# Side-chain changes in a minibinder against an ABM domain-containing protein

The target is an ABM domain-containing protein from Streptomycetaceae.

Target sequence: MAIFMHASLPGVTTAQYDALNAELQALPGDTYAGCLTHVCVPSASGLEVFDLWESQQAMDDFFARMMPVAERQNMTPSGEPPTVSEVHHHWMAGG

Starting binder sequence: NNSASAERRQRLFLLYLRLQLPKNRTARAIERTDDPERRRELEELYEEIPELLEEIWAEIQSL

Structure prediction before any mutation:
Amino acid sequence: MAIFMHASLPGVTTAQYDALNAELQALPGDTYAGCLTHVCVPSASGLEVFDLWESQQAMDDFFARMMPVAERQNMTPSGEPPTVSEVHHHWMAGG
Amino acid sequence: NNSASAERRQRLFLLYLRLQLPKNRTARAIERTDDPERRRELEELYEEIPELLEEIWAEIQSL
């Protein structure tokens, strides 16, 4: 069952986001396994992240790997809680 | 200590994410039921999950 996740990252800059991703990409294995689409958008208050995952398990595995890294970089959950939705249908044009 | 708080925050965050699908599935079951007694039972369950999620999120932010 595919899922869609939205998280708001208040106070996070694109530089901080890029640094987090660089460390995640340096981890052994496929840290982003099961991620179908990831979008990060700047906003007035920080960043907004939107993920399409193949399954709940794929997303859980990612967050289990990502959270310790984010903690070391002083990026902890704040503001509004993330949302998770079941996906009825997903489709990508041209592919 | 900061290490213990970080570990608890991580566990609670993963729990928060895992509970959202059960919440959404309960809401959809409420929409689909035609039986008033079953609807009331589902609505009582539905009230409990959002309250738990609010408590979890508040604890995450307090750590």

All structures and all shifts in binding described here are predictions, not measurements.

## Binder helix 1 against acidic and nonpolar patches

Upon changing binder alanine 6 to isoleucine, arginine 18 to proline and arginine 25 to lysine, the complex is predicted to form less readily. In the starting design, which serves as the parent, these residues respectively pack against target Glu71 and form salt bridges with target Asp60 and Glu86. The variant cannot be placed reliably on the target, so its contacts are unknown. Proline may disrupt helix 1, but no change is tested alone here.

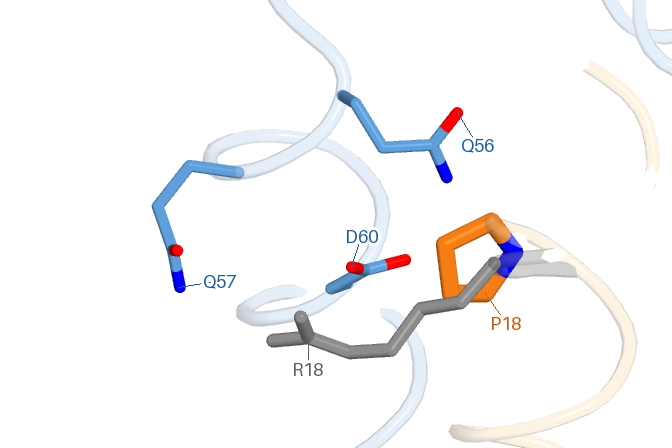
Binder arginine 18 to proline, with the old side chain in gray, the new one in orange, and target Gln56, Gln57 and Asp60 in blue. Only one of the repeated predictions is pictured each time, with dashes for its possible hydrogen bonds; only those that persist from model to model count as bonds in the text.

Once binder arginine 9 is changed to glutamate, the variant is expected to grip the target more loosely than the parent does. Arg9 forms a salt bridge with target Glu71 and lies against target Thr76 and Pro77. Glu9 touches target Met67 and Pro77 but puts a negative charge beside Glu71, which probably repels it. Binder Ala6 also loses its contact with that glutamate.

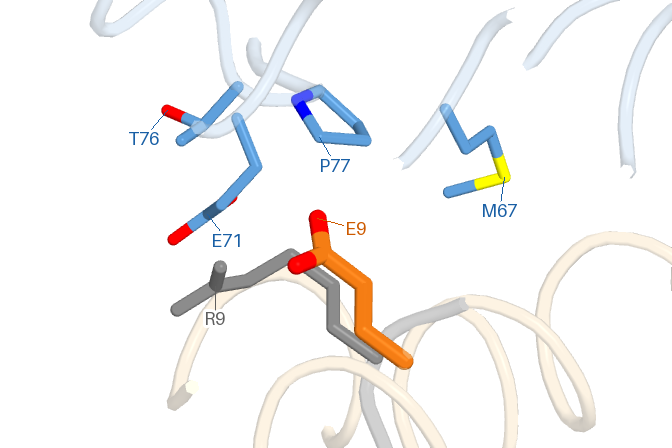
Binder arginine 9 to glutamate, with target Met67, Glu71, Thr76 and Pro77.

With binder phenylalanine 13 changed to tryptophan, the modelled association seems to deteriorate. Either ring sits against target Phe63, Met67, Pro77 and Pro82, although binder Arg9 now loses contact with target Thr76. The larger indole may crowd this nonpolar patch, but its own contacts do not explain the result.

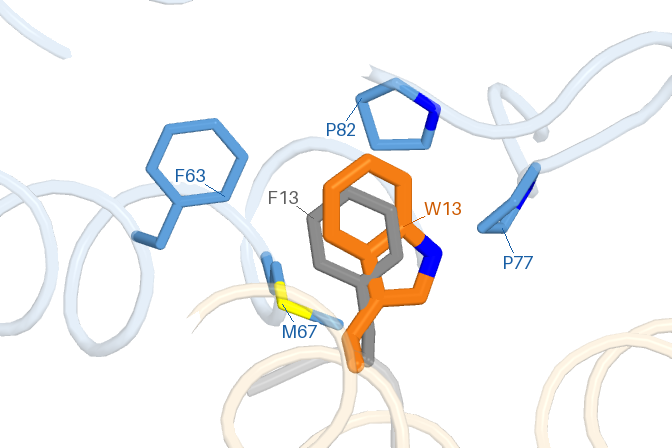
Binder phenylalanine 13 to tryptophan, with target Phe63, Met67, Pro77 and Pro82.

Should binder arginine 9 be changed to methionine, arginine 18 to glutamine and arginine 25 to tyrosine, the target is predicted to be held more weakly. Met9 rests on target Met67, Thr76 and Pro77, Gln18 hydrogen-bonds to target Asp60, and Tyr25 only grazes target Met1 and Glu86. The salt bridges of these arginines disappear, as does the hydrogen bond from binder Asn24 to the backbone of target Val84. Lost charge pairing is a plausible cause, though the cost cannot be divided among the changes.

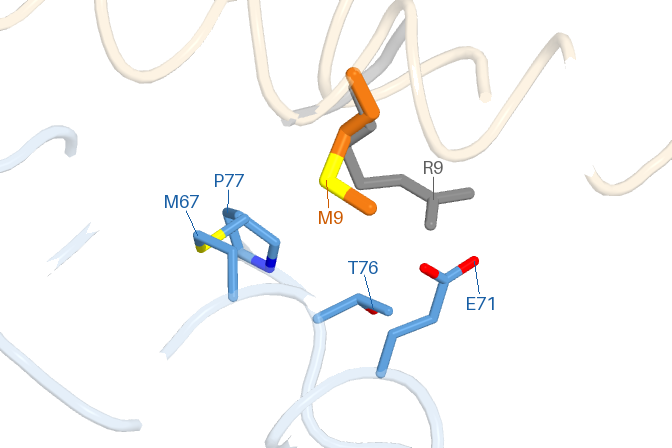
Binder arginine 9 to methionine, with target Met67, Glu71, Thr76 and Pro77.

Changing binder leucine 17 to arginine is predicted to leave complex formation essentially unaffected. Leu17 nestles against target Met59, Phe63, Pro82 and Val84. Arginine keeps the Met59 and Phe63 contacts and adds a salt bridge with target Asp60, which may offset the lost packing. The parent is retained.

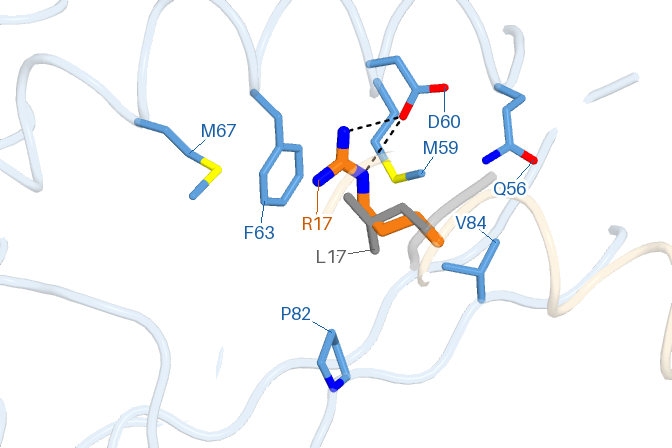
Binder leucine 17 to arginine, with target Met59, Asp60, Phe63, Pro82 and Val84.

Upon changing binder arginine 18 to leucine, the modelled complex forms less readily. The salt bridge and packing with target Asp60 give way to marginal contact with target Gln56 and Asp60. This isolated change suggests that the aspartate is better served by a positive partner than by a nonpolar one.

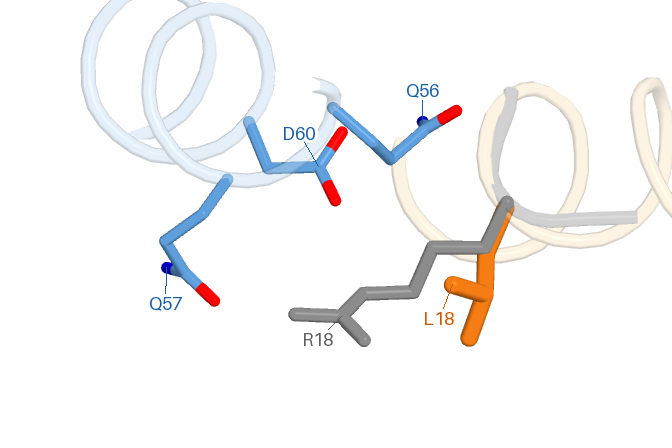
Binder arginine 18 to leucine, with target Gln56, Gln57 and Asp60.

## The surface around target Met67

Once binder glutamine 10 is changed to threonine, the variant is expected to grip the target more tightly than the parent does. Gln10 touches target Met67 and Pro68, whereas Thr10 touches only Met67. No new contact explains the gain, though a shorter side chain may give up less freedom on binding. This variant becomes the parent.

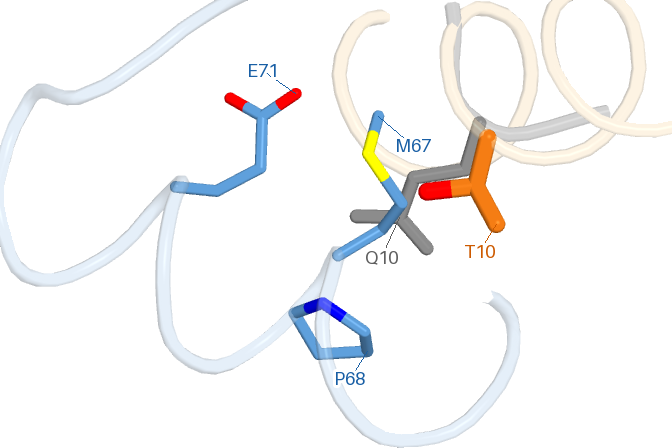
Binder glutamine 10 to threonine, with target Met67, Pro68 and Glu71.

With binder serine 5 changed to arginine, phenylalanine 13 to methionine and glutamine 61 to valine, the computed association seems to improve. Arg5 brushes target Glu71, where serine had no lasting contact. Met13 keeps target Phe63, Met67 and Pro77 but not Pro82, and its flexibility may suit the patch. Val61 only skims target Pro77 and Ser78, giving up glutamine's backbone hydrogen bond to the former and packing on the latter. Binder Arg9 shifts its packing from target Glu71 to Met67, and binder Leu14 leaves target Phe63 and Ala64. This comparison credits no single change, and all are carried into the new parent.

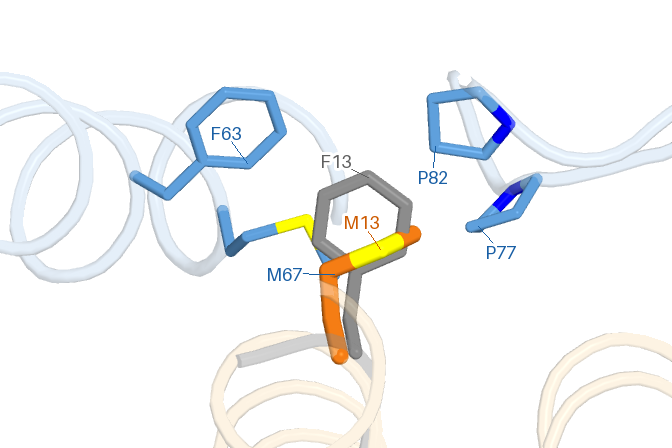
Binder phenylalanine 13 to methionine, with target Phe63, Met67, Pro77 and Pro82.

## The target strand from Thr83 to Glu86

Should binder arginine 25 be changed to asparagine, the target is predicted to be held more weakly. Arg25 lies against target Glu86 and forms a salt bridge with it, while the short, neutral Asn25 scarcely reaches it. A new contact between binder Gln20 and target Thr83 apparently does not compensate.

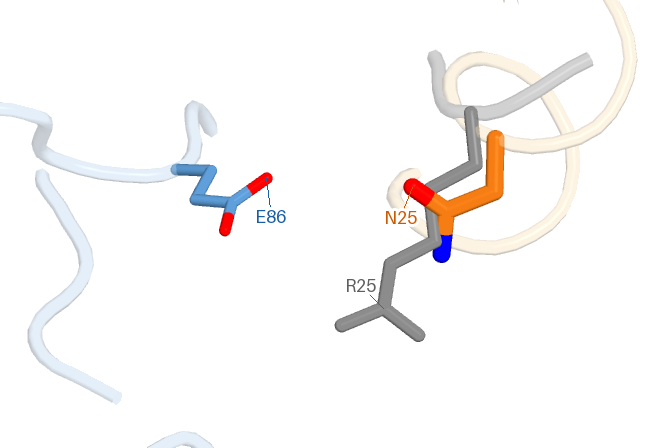
Binder arginine 25 to asparagine, with target Glu86.

Changing binder glutamine 20 to serine is predicted to disfavor complex formation. Gln20 hydrogen-bonds to the backbone of target Pro82 and Val84. Serine still touches Val84 but seems too short to make those bonds, and binder Leu17 loses contact with target Pro82.

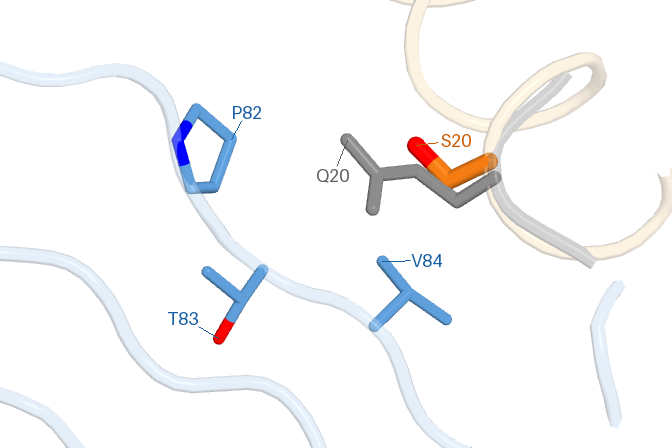
Binder glutamine 20 to serine, with target Pro82, Thr83 and Val84.

## The target's helical face and neighboring residues

Upon changing binder methionine 13 to tyrosine, leucine 14 to isoleucine and leucine 21 to glycine, the complex is predicted to form less readily. Tyr13 adds contact with target Pro82, and Ile14 with target Phe63 and Ala64. Gly21 forfeits leucine's packing along target Val84, Ser85 and Glu86. Nearby binder residues gain packing, but the backbone of binder Leu17 loses its hydrogen bond to target Gln56. Glycine may leave a gap and destabilize the helix, although the other changes could also contribute.

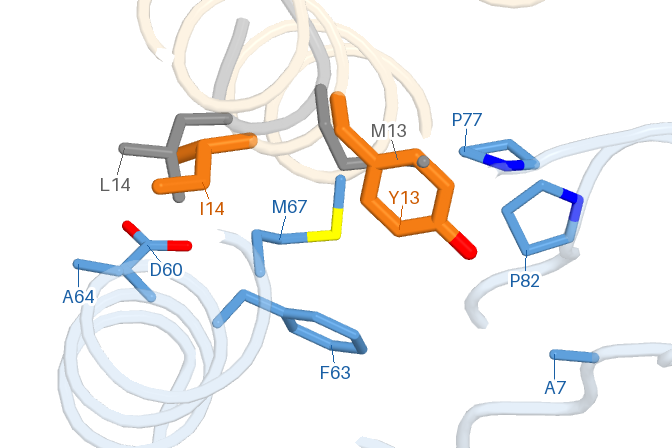
Binder methionine 13 to tyrosine and leucine 14 to isoleucine, with target Asp60, Phe63, Ala64, Met67, Pro77 and Pro82.

Once binder arginine 9 is changed to serine, the expected grip on the target is looser than the parent's. Serine loses the salt bridge with target Glu71 and the packing on target Thr76, and it hardly meets target Met67 and Pro77. Binder Met13 and Gln20 gain contacts, but these apparently cannot replace arginine's reach and charge.

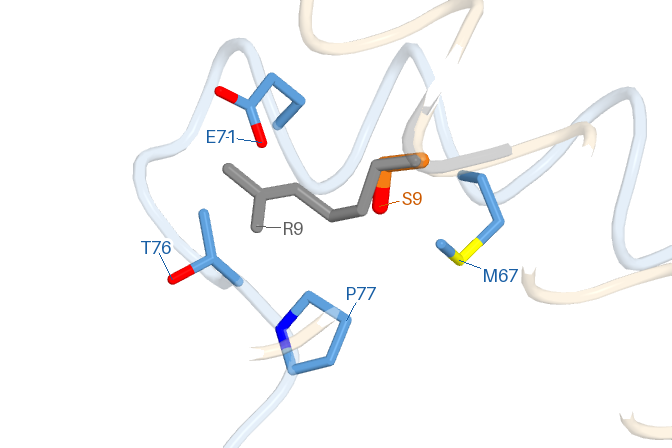
Binder arginine 9 to serine, with target Met67, Glu71, Thr76 and Pro77.

With binder methionine 13 changed back to phenylalanine, the modelled association seems to deteriorate. The ring regains target Pro82, and binder Leu14 regains target Phe63 and Ala64, but the backbone hydrogen bond from binder Leu17 to target Gln56 is lost. This reversal isolates a benefit of methionine in the current parent. A rigid ring may seat the helix less well despite touching more of the target.

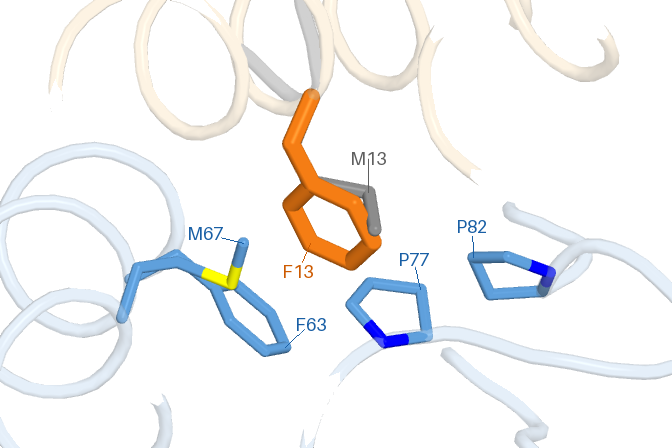
Binder methionine 13 to phenylalanine, with target Phe63, Met67, Pro77 and Pro82.

Should binder leucine 14 be changed to tyrosine, arginine 18 to glutamate and arginine 25 to methionine, the target is predicted to be held far more weakly. Tyr14 rests on target Asp60 as leucine did. Glu18 replaces the salt bridge to that aspartate with a like charge, and Met25 makes only glancing contact with target Glu86. Repulsion added to lost charge pairing may account for the size of the decline.

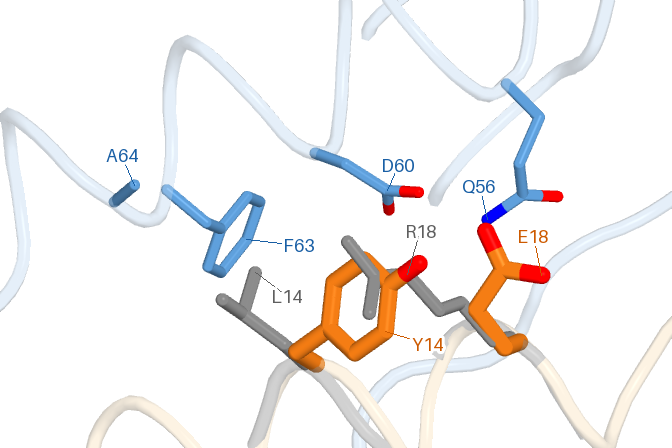
Binder arginine 18 to glutamate and leucine 14 to tyrosine, with target Gln56, Asp60, Phe63 and Ala64.

Changing binder arginine 18 to leucine in the current parent is predicted to disfavor complex formation. Leucine merely grazes target Gln56, and the salt bridge with target Asp60 is gone. The preference for arginine thus persists after changes elsewhere in the binder.

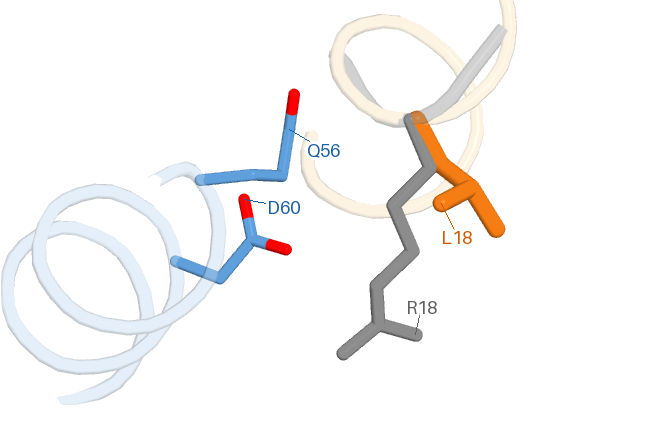
Binder arginine 18 to leucine, with target Gln56 and Asp60.

Upon changing binder alanine 6 to isoleucine, the modelled complex forms about as readily as before. Ile6 keeps the contact with target Glu71 and extends to target Pro68. The site appears to tolerate extra bulk without rewarding it, and the parent keeps alanine.

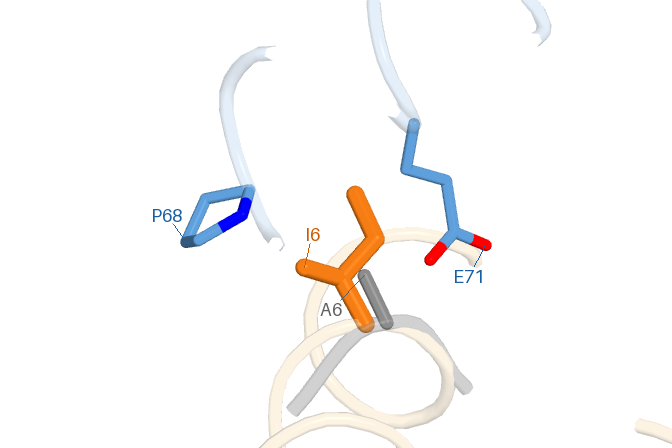
Binder alanine 6 to isoleucine, with target Pro68 and Glu71.

Once binder leucine 14 is changed to phenylalanine, leucine 17 to serine and glutamine 20 to methionine, the variant is expected to grip the target far more loosely than the parent does. Phe14 stays against target Asp60. Ser17 trades packing on target Met59, Phe63 and Pro82 for hydrogen bonds to target Gln56 and Asp60. Met20 loses glutamine's bonds to the target backbone and barely reaches target Val84. The new polar contacts, including a bond from binder Arg18 to target Gln57, probably cannot make up for these losses.

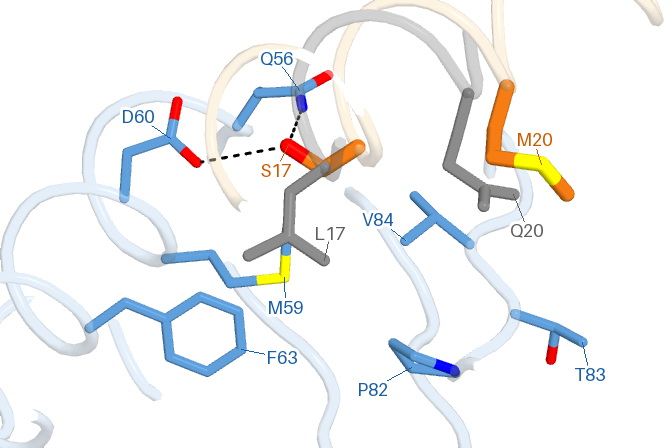
Binder leucine 17 to serine and glutamine 20 to methionine, with target Gln56, Met59, Asp60, Phe63, Pro82 and Val84.

## Binder helix 2

With binder proline 50 changed to valine, the computed association seems to improve. Neither residue makes lasting contact with the target, so the contacts offer no explanation. Valine supplies the backbone amide hydrogen that proline lacks and may steady helix 2, which presents binder Trp57 and Ile60 to the target. The change is kept.

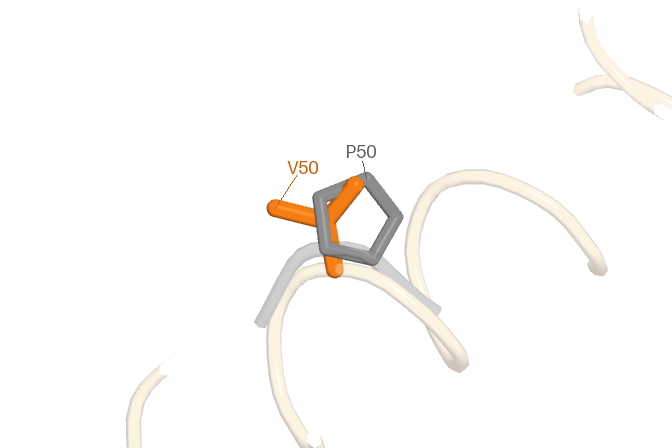
Binder proline 50 to valine, with no target residue near enough to be drawn.

## The whole interface

The best design changes serine 5 to arginine, glutamine 10 to threonine, phenylalanine 13 to methionine, proline 50 to valine and glutamine 61 to valine. It is predicted to bind far better than the starting design, and its interface is modelled with confidence.

Final binder sequence: NNSARAERRTRLMLLYLRLQLPKNRTARAIERTDDPERRRELEELYEEIVELLEEIWAEIVSL

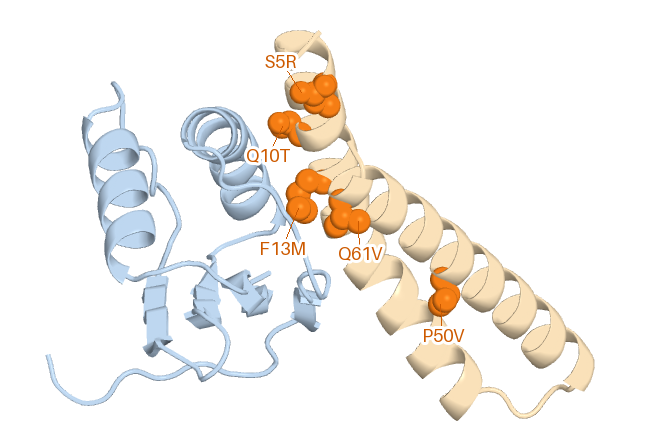
The final complex, with the target in pale blue, the binder in pale orange and side chains that differ from the start as orange spheres.

The predictions favor arginines at binder positions 9, 18 and 25, paired respectively with target Glu71, Asp60 and Glu86. Between them, binder Met13 and Leu17 cover the nonpolar patch around target Phe63, with arginine also tolerated at 17, and threonine is preferred to glutamine at 10.

Along the target strand, binder Leu21 provides packing and binder Asn24 bonds to the backbone. Glutamine is favored at binder position 20, although the final model shows only its packing on target Val84. Binder Tyr16, Trp57 and Ile60 meet the target's proline-rich loop but, like Asn24, are never varied.

The predictions disfavor acidic residues facing the target's carboxylates, neutral replacements for the paired arginines, aromatic rings at binder position 13, serine at 20 and proline at 50. Serine at 17, proline at 18 and glycine at 21 also look unfavorable, though each appears only alongside other changes.